The target is an HSF-type DNA-binding domain-containing protein from Arabidopsis, and the sequence shown may be one domain of it.

Target sequence: MDPSSSIARKALDLLKKTYEVVDHPSTNSIISWGHDNKSFIIWDLEGFEKFLLPNILSPGNLGVYASYLKLYGFLKVESEQKWEFADDDFVRGHPELLEKITDRYKIYCQAFCAREGLII

Starting binder: MSKLEKAIKRMEEAVSPVMANGESPAVILLVLRNVKDDALEAVGDKDKAEVIRVYESLKRIIKSQ

Co-folded model of the target and the binder:
């Protein structure tokens, strides 16, 4: 498998799992859609990290998760109690748009490697 | 634990084999850069040089792989 395709596929897996927990009504007290349907809100950071994150990113922690979302192009709004992440292609009802995020991320990683003299 | 000690630990954890598990060195470097930026925001001005020194050391280790 092409290394750039592996990077995009891992990112897509993370984003699909994120989408699933955001969209599932049973997890709304921990994580849910934002009011514009183009963001999600983590209401309970400790609960998310302990109970939901291990299925999304393992091994991992909340800081690493946030770093991945930032690399994917999400904008982060935070307070001491909650985090919100927004992207124009992370849209309620449109999980097919997640591939636009990972395509953009793949291009970003390729450009980074070219600038730094790295092999992806 | 001081703010500096926490910042250094977080940078080291970001590149540990457990956290990096099968990840591309390029992605590890990008994650490390983000953690370094957070660390610079968290520590006092007198400690920023040490944060940068540790970052550069970890960066060299990753690039040598």
């Amino acid at each position: 498998m092409d290394p750039s395709s592996s990077i995009a596929r891992k990112a897509l897996d993370l984003l699909k799992k994120t989408y699933e927990v955001v969209d599932h009504p049973s997890t709304n007290s921990i994580i849910s859609w934002g009011h514009d349907n183009k963001s999600f809100i983590i209401w309970d950071l400790e609960g998310f990290e302990k109970f939901l994150l291990p299925n999304i990113l393992s091994p991992g922690n909340l800081g690493v998760y946030a770093s991945y979302l930032k690399l994917y192009g999400f904008l982060k709004v935070e307070s001491e109690q909650k985090w919100e992440f927004a992207d124009d292609d992370f849209v309620r009802g449109h999980p097919e748009l997640l591939e636009k995020i990972t395509d953009r991320y793949k291009i970003y990683c390729q450009a980074f490697c070219a600038r730094e003299g790295l092999i992806i | 634990m001081s703010k500096l000690e926490k910042a250094i630990k977080r940078m080291e954890e970001a590149v540990s084999p457990v956290m990096a598990n099968g990840e591309s060195p390029a992605v590890i470097l990008l994650v490390l850069r983000n953690v370094k930026d957070d660390a610079l925001e968290a520590v006092g001005d007198k400690d920023k040089a040490e944060v940068i020194r540790v970052y550069e050391s970890l960066k060299r280790i990753i690039k040598s792989q």

Every structure and every effect described here is computed; nothing has been measured in a binding experiment.

## Mutant 1: A26G

The first mutant carries one substitution, A26G, in the binder's second helix. It is predicted to leave the stability of the complex about where it was, so the starting design remains the best design so far.

In that design, binder Ala26 rests against target Phe112. Gly26 only grazes Phe112, Cys113 and Leu118, probably because glycine has so little side chain to offer. Other contacts shift too. Binder Glu23 gives up its salt bridge with target Lys10 and leans on Tyr68 instead, while binder Pro17 and Ala20 now meet target Pro59. The gains and losses come with no clear net effect.

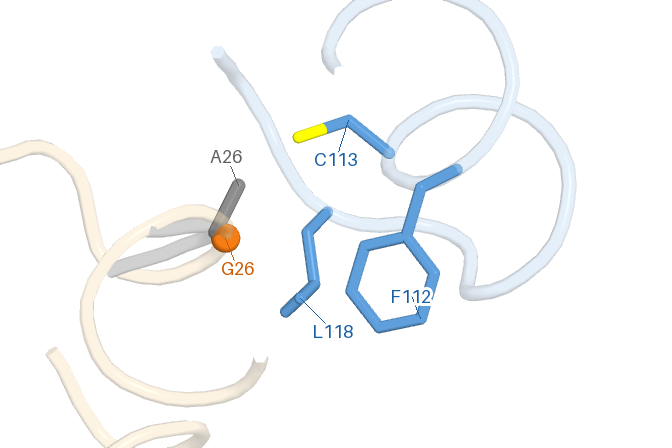
Close-up of A26G, with the old side chain in gray, the new one in orange and target residues Phe112, Cys113 and Leu118 in blue. In every panel, a dashed line is a polar contact in that particular model; the description keeps to bonds found in a majority of the models.

## Mutant 2: A26K + V27A + K63R

Next come three substitutions together: A26K and V27A in helix 2, and K63R in helix 3. The model finds this mutant far less likely to bind, and the starting design stays in place.

Before the change, Ala26 sits against target Phe112, Val27 against target Ile7 and Tyr68, and Lys63 pairs with target Glu116 while also touching Leu118. Afterward, the model can't place the binder with any confidence, so there are no new contacts to interpret. One plausible factor is the charge that Lys26 brings to a greasy spot beside Phe112. Still, the three changes arrive together, and this mutant can't tell us which one does the harm.

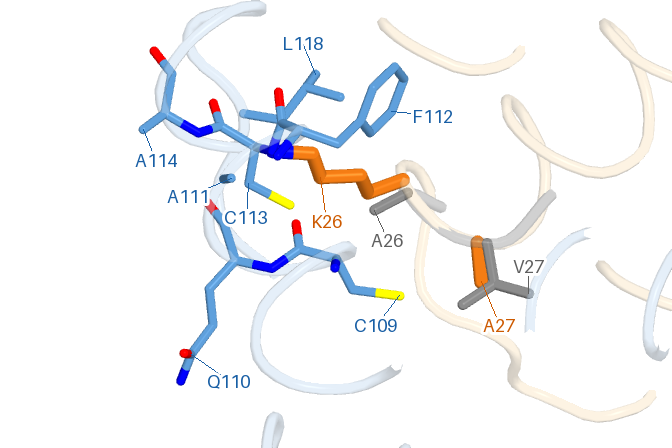
Close-up of A26K and V27A, laid onto the earlier design's pose, with target residues Cys109 to Ala114 and Leu118.

## Mutant 3: K59L

Now a single substitution in helix 3, K59L. It is predicted to stabilize the complex by a large margin, and it becomes the best design so far.

The local contacts don't explain this. Binder Lys59 has only a marginal contact with target Glu116, and Leu59 has no lasting contact with the target at all. Elsewhere, the backbone of binder Glu13 now hydrogen-bonds to target Asn61, and binder Pro17 settles against Pro59 and Gly60. In exchange, Glu23 loses its salt bridge with target Lys10, Val27 loses Tyr68, and Leu29 loses Phe112. The benefit is large in the prediction, but its cause remains open.

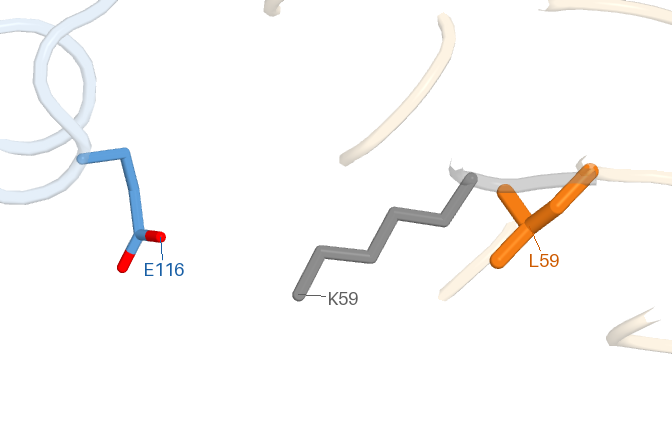
Close-up of K59L, with target residue Glu116.

## Mutant 4: V18N

With Leu59 in place, we turn to helix 1 and the substitution V18N. It is computed to be strongly unfavorable, so it is not carried forward.

Binder Val18 lies against target Val64, one greasy side chain on another. Asn18 gives that up and hydrogen-bonds to target Tyr68. Some neighbors gain contacts: binder Val27 reaches Tyr68, and the backbone of Val31 hydrogen-bonds to target Ser67. Others lose them, with Pro17 leaving Gly60 and Ala20 leaving Pro59. A likely reason for the drop is that polar asparagine suits the surface around Val64 less well than valine does, and the new hydrogen bond doesn't make up for it.

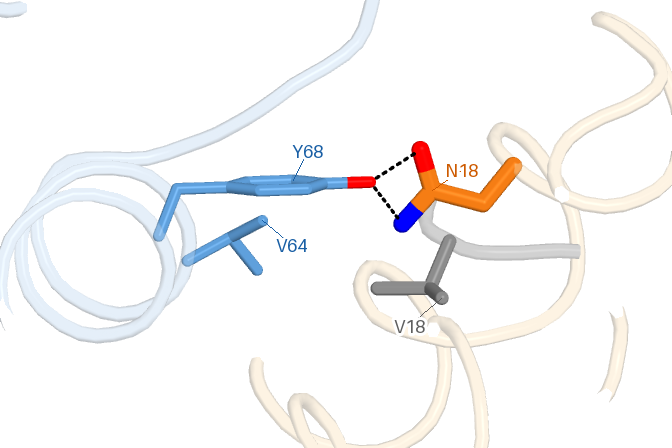
Close-up of V18N, with target residues Val64 and Tyr68.

## Mutant 5: L30D

Here the substitution is L30D, in helix 2. The model rates this mutant far less likely to bind, and the best design so far is unchanged.

Binder Leu30 nestles among target Leu71, Tyr108 and Phe112. With Asp30 the model no longer gives a trustworthy placement of the binder, so there is nothing reliable to say about new contacts. The chemistry does suggest a reason: aspartate is charged, and a largely greasy, aromatic pocket offers that charge little compensation.

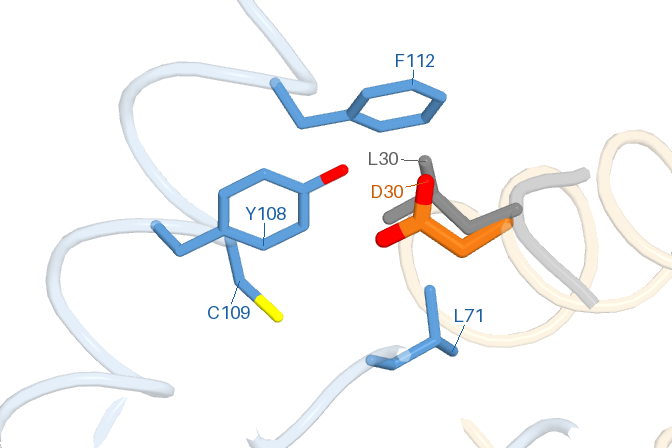
Close-up of L30D, with target residues Leu71, Tyr108, Cys109 and Phe112.

## Mutant 6: V27L

This one is a gentle-looking substitution, V27L, also in helix 2. It is predicted to destabilize the complex severely, and valine stays.

Binder Val27 sits against target Ile7. Leu27 loses that contact and has only a slight brush with target Tyr105. Meanwhile, binder Glu23 regains its salt bridge with target Lys10, and Asn34 picks up Leu71, yet neither rescues the mutant. Both side chains are greasy, so polarity is not the issue. Size may be: the longer leucine perhaps doesn't fit where the compact valine does.

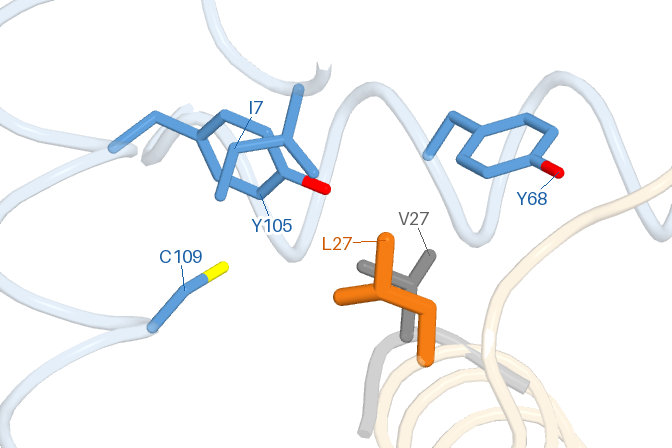
Close-up of V27L, with target residues Ile7, Tyr68, Tyr105 and Cys109.

## Mutant 7: V35F

Further along helix 2 comes V35F. This substitution is computed to be favorable, and the mutant becomes the best design so far.

Binder Val35 makes only fleeting contact with target Ser67. Phe35 lies against target Gly63 and Val64 instead. The new design does lose two contacts in helix 1: the backbone hydrogen bond from Glu13 to target Asn61, and the contact between Pro17 and Gly60. The likely benefit is size, since a large, greasy ring can cover target surface that valine leaves exposed.

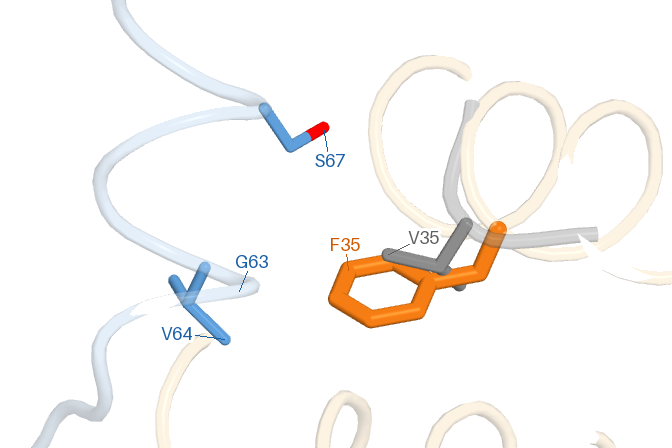
Close-up of V35F, with target residues Gly63, Val64 and Ser67.

## Mutant 8: V27I + L29N + N34H

Three helix 2 substitutions arrive at once: V27I, L29N and N34H. Together they make binding far less likely, by the model, and none is kept.

Ile27 keeps target Ile7 and adds Cys109. Asn29, however, holds only a trace of the contact that Leu29 has with target Phe112 and Leu118. At position 34, asparagine hydrogen-bonds to Ser67, including its backbone, and touches Lys70. His34 still touches both residues but makes neither hydrogen bond. Binder Arg33 also trades its hydrogen bond with target Tyr108 for a salt bridge with Glu116. Polar Asn29 in a greasy spot is a reasonable suspect, though the blame can't be divided.

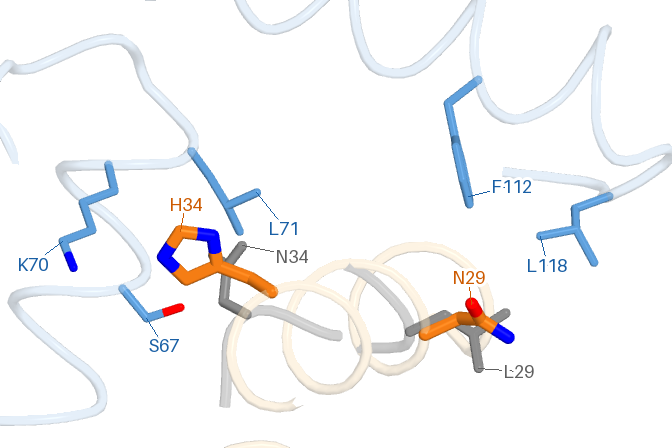
Close-up of N34H and L29N, with target residues Ser67, Lys70, Leu71, Phe112 and Leu118.

## Mutant 9: N21L

Back in helix 1, the substitution is N21L. The predicted effect is close to neutral, so the best design so far keeps its asparagine.

The backbone of binder residue 21 hydrogen-bonds to target Lys10 before and after. What changes is the side chain. Asn21 hydrogen-bonds to the backbone of target Pro59, whereas Leu21 spreads over Leu57, Pro59 and Tyr68. Binder Val27 also gains Tyr68, and Ser24 loses Ile7. It looks like an even trade of one polar contact for several greasy ones.

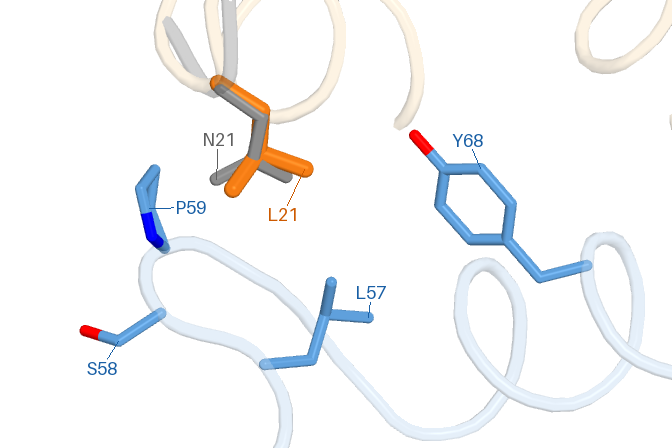
Close-up of N21L, with target residues Leu57, Ser58, Pro59 and Tyr68.

## Mutant 10: S24N + A26I + L30I

This mutant combines S24N, in the loop before helix 2, with A26I and L30I in the helix itself. It is predicted to destabilize the complex by a wide margin, and it is set aside.

The contacts at the changed positions look healthy. Asn24 still meets target Ile7, and Ile30 still meets Leu71, Tyr108 and Phe112. Ile26 even widens its reach, from Phe112 alone to Cys113, Leu118 and Ile120 as well. The visible loss is next door, where binder Asn34 gives up its hydrogen bonds to Ser67 and its contact with Lys70. Perhaps the bulkier Ile26 disturbs the fit, but the mutant doesn't isolate it.

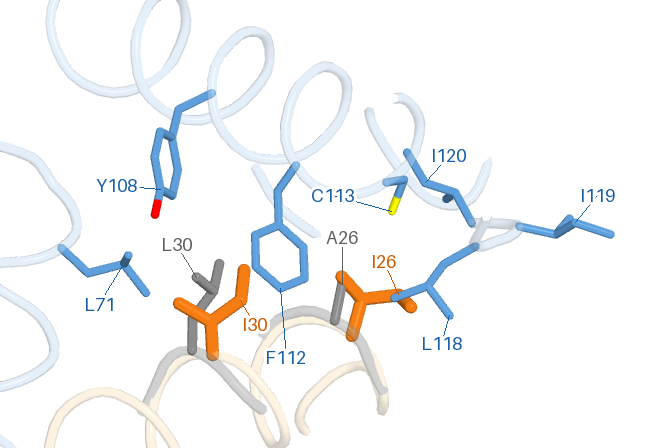
Close-up of L30I and A26I, with target residues Leu71, Tyr108, Phe112, Cys113, Leu118, Ile119 and Ile120.

## Mutant 11: E13D + A26E + L29M

Again three substitutions: E13D in helix 1, with A26E and L29M in helix 2. The computed change is negligible, and the best design so far stands.

Asp13 keeps the same faint contact with target Asn61 that Glu13 has. Glu26 meets Ile7 and Cys113 in addition to Phe112, and Met29 adds Glu116 to the Phe112 and Leu118 already touched by leucine. More contacts, then, but no predicted gain. Methionine is greasy like leucine, which may be why position 29 tolerates it here.

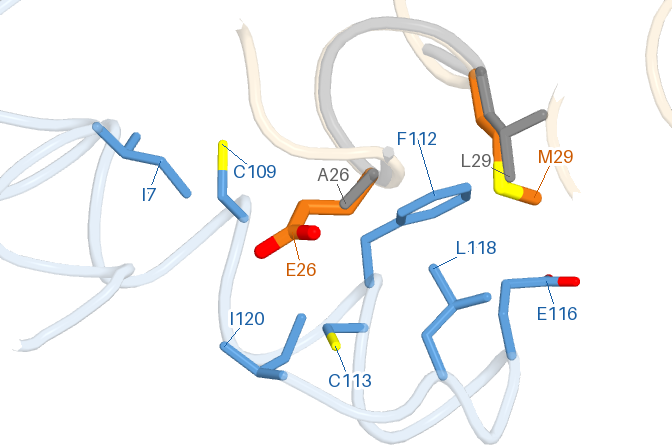
Close-up of A26E and L29M, with target residues Ile7, Cys109, Phe112, Cys113, Glu116, Leu118 and Ile120.

## Mutant 12: F35L

The single substitution F35L returns to the far part of helix 2. This mutant is less likely to bind, by the model, so phenylalanine remains.

Binder Phe35 covers target Gly63 and Val64; Leu35 reaches only Gly63. Binder Ala20 also loses Pro59 and Asn34 loses Lys70, while the backbone of Val31 gains a hydrogen bond to Ser67. Leucine is greasy too, so the shortfall probably comes from its smaller size and the missing aromatic ring.

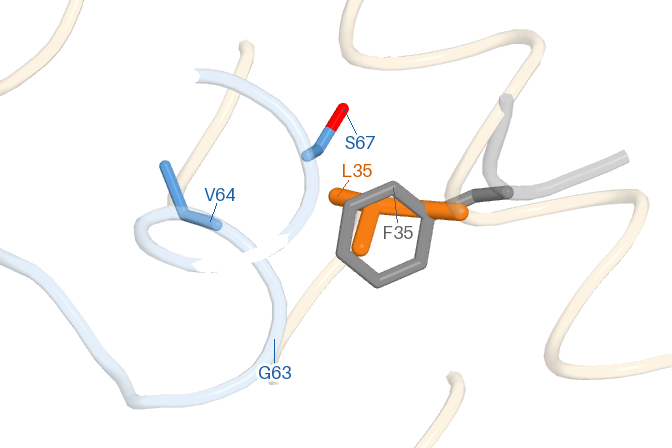
Close-up of F35L, with target residues Gly63, Val64 and Ser67.

## Mutant 13: S24Y

In the loop before helix 2, the substitution is S24Y. It is computed to be neither favorable nor unfavorable to any clear degree, and serine stays.

Ser24 touches target Ile7. The much larger Tyr24 touches Pro3, Ser6, Ile7 and Ile120, and binder Glu23 recovers its salt bridge with Lys10. Binder Ala20, on the other hand, loses Pro59. On contacts alone we might expect an improvement, and the contacts don't explain why none is predicted.

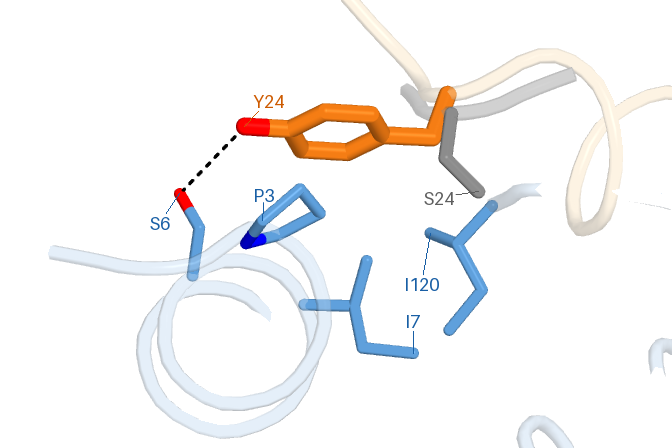
Close-up of S24Y, with target residues Pro3, Ser6, Ile7 and Ile120.

## Mutant 14: E13D + A20I + F35P

This combination has E13D and A20I in helix 1 and F35P in helix 2. The complex is predicted to be strongly destabilized, and nothing is carried forward.

Asp13 still just reaches target Asn61, and Ile20 still meets Pro59, as alanine does. The clear local loss is at position 35, where Pro35 leaves Gly63 and Val64 and keeps only a light touch on Ser67. Binder Val18 also loses Val64, and Ser24 loses Ile7. Proline lacks the large aromatic ring of phenylalanine, a likely contributor, although the substitutions aren't separated.

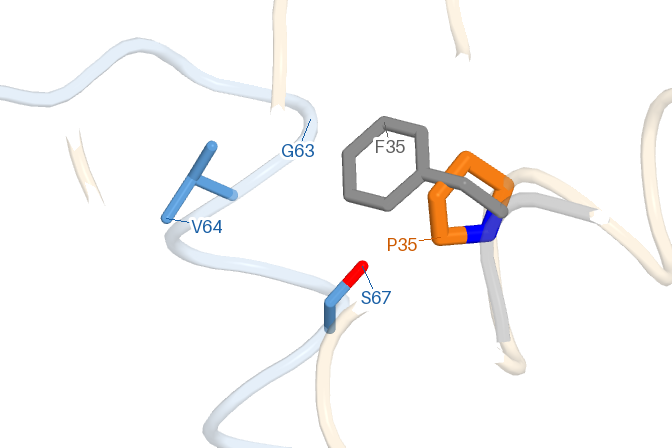
Close-up of F35P, with target residues Gly63, Val64 and Ser67.

## Mutant 15: E13T

Position 13 now changes alone, with E13T in helix 1. The model sees essentially no difference in binding, and glutamate stays.

Binder Glu13 has only a weak contact with target Asn61, and Thr13 has the same. Swapping a charged side chain for a smaller, neutral one probably matters little where so little contact is at stake.

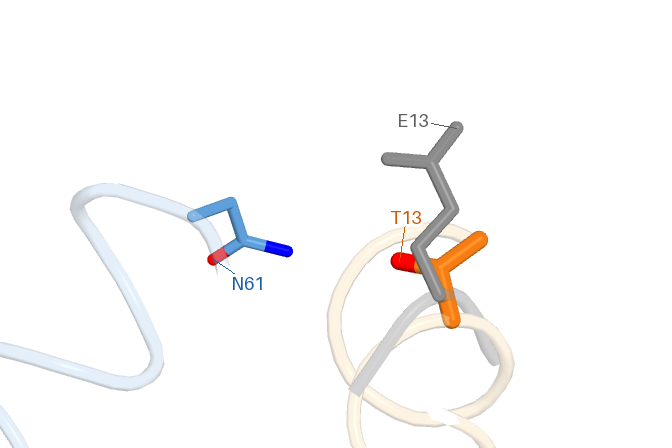
Close-up of E13T, with target residue Asn61.

## Mutant 16: P17I + N21L + S57E

This mutant joins two helix 1 substitutions, P17I and N21L, to S57E in helix 3. It is predicted to stabilize the complex, and it becomes the best design so far.

Pro17 meets target Pro59; Ile17 meets Pro59, Gly60 and Val64. Leu21 again covers Leu57, Pro59 and Tyr68 in place of asparagine's hydrogen bond. Neither Ser57 nor Glu57 has a lasting contact with the target. Val18, Ala20 and Ser24 each lose a contact. The added greasy surface in helix 1 may be what helps. N21L alone is about neutral, but P17I and S57E are not tested separately, so the credit stays shared.

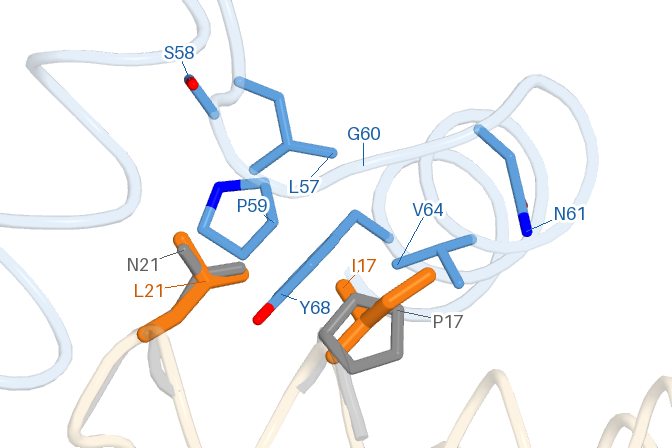
Close-up of N21L and P17I, with target residues Leu57, Ser58, Pro59, Gly60, Asn61, Val64 and Tyr68.

## Mutant 17: I17V + L30M + N34K

Three substitutions follow: I17V in helix 1, with L30M and N34K in helix 2. The set is computed to be unfavorable, and the best design so far is retained.

Val17 keeps target Pro59 and Val64 but loses Gly60. Met30 holds all of leucine's contacts and adds Cys109. Lys34 gives up the hydrogen bond to Ser67 and lies against Leu71. Arg33 again swaps Tyr108 for a salt bridge with Glu116. The smaller Val17 and the lost hydrogen bond at position 34 could both contribute, but we can't rank them.

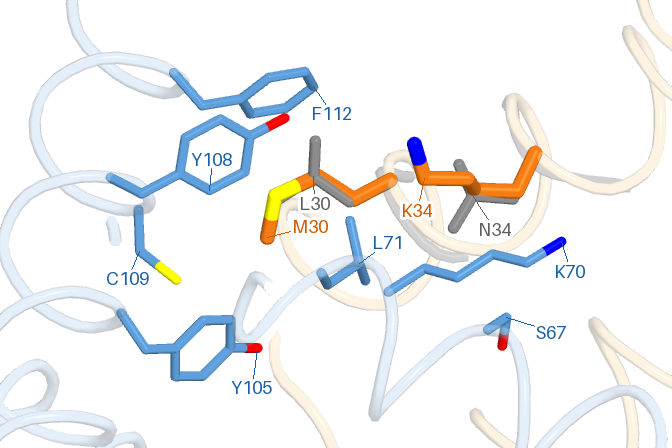
Close-up of L30M and N34K, with target residues Ser67, Lys70, Leu71, Tyr105, Tyr108, Cys109 and Phe112.

## Mutant 18: L30Y + N34S + F35Y

All three substitutions here are in helix 2: L30Y, N34S and F35Y. By the model, this mutant is far less likely to bind, and it is dropped.

Tyr30 keeps target Leu71 but loses Tyr108 and Phe112. Ser34 loses the hydrogen bond to Ser67 and scarcely meets Lys70. Tyr35 exchanges its contacts with Gly63, Val64 and Ser67 for a hydrogen bond to the backbone of Val64. Tyrosine is bulkier and more polar than leucine, which may explain the losses around position 30, but all three positions give something up.

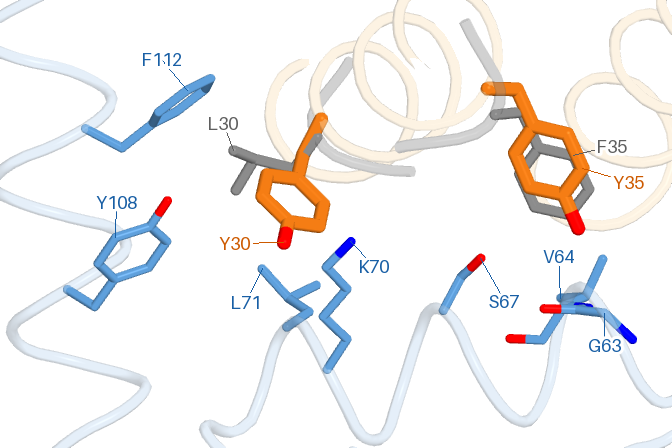
Close-up of L30Y and F35Y, with target residues Gly63, Val64, Ser67, Lys70, Leu71, Tyr108 and Phe112.

## Mutant 19: E23K

The substitution is E23K, in the loop before helix 2. It is predicted to destabilize the complex, so glutamate stays.

Binder Glu23 hydrogen-bonds to target Tyr68 and rests against it. Lys23 loses both contacts and sits close to target Lys10. Two positive charges near each other repel, which is the probable reason. The backbone hydrogen bond from Leu21 to Lys10 disappears as well, along with the contact between Val27 and Ile7.

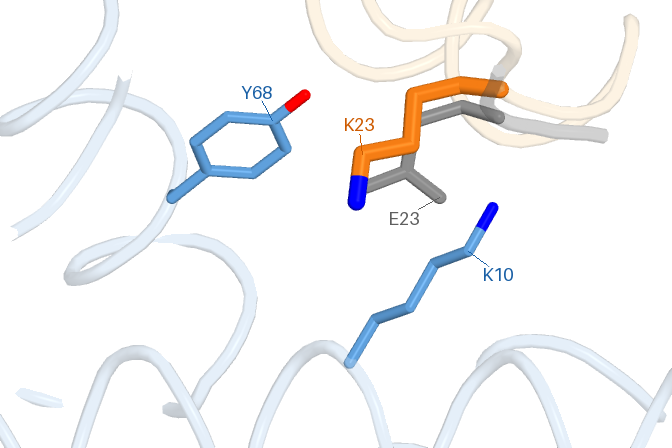
Close-up of E23K, with target residues Lys10 and Tyr68.

## The best design overall

The best design overall is the P17I + N21L + S57E mutant, which also carries K59L and V35F. It is predicted to be far better than the starting binder.

Final binder: MSKLEKAIKRMEEAVSIVMALGESPAVILLVLRNFKDDALEAVGDKDKAEVIRVYEELLRIIKSQ

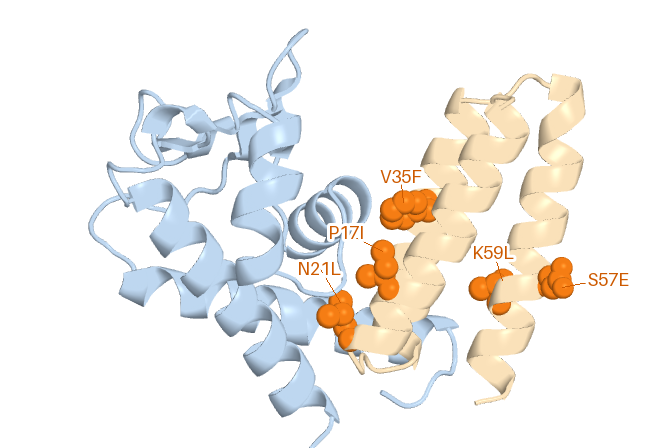
The whole final complex, with the target in pale blue, the binder in pale orange and the side chains that differ from the start as orange spheres.

## What this target wants from a binder

The predictions favor a greasy helix 2 with a few well-placed polar groups. Leu30 is its center, set among target Leu71, Tyr108 and Phe112. Aspartate alone is strongly unfavorable there, and isoleucine, methionine and tyrosine appear only in mutants that do worse. Val27 wants to stay compact against Ile7, since leucine alone costs a great deal. Position 35 favors phenylalanine over Gly63 and Val64; valine and leucine are both predicted to be weaker.

Position 26 is small in the best design. Glycine is tolerated, and so is glutamate within a combination, but no larger side chain brings a predicted gain. At position 29, leucine or methionine looks acceptable, while asparagine appears only in a poor combination. Asn34 is worth keeping for its hydrogen bond to Ser67, though its replacements are never tested alone.

Helix 1 favors greasy side chains facing Pro59 and Val64. Val18 should not become asparagine. Ile17 and Leu21 belong to a favorable combination, but leucine at 21 is neutral by itself. At position 23, near Lys10, keep the negative charge and avoid a positive one.

Finally, contact counting has limits. K59L gives a large predicted gain without touching the target steadily, while S24Y adds contacts without a clear benefit.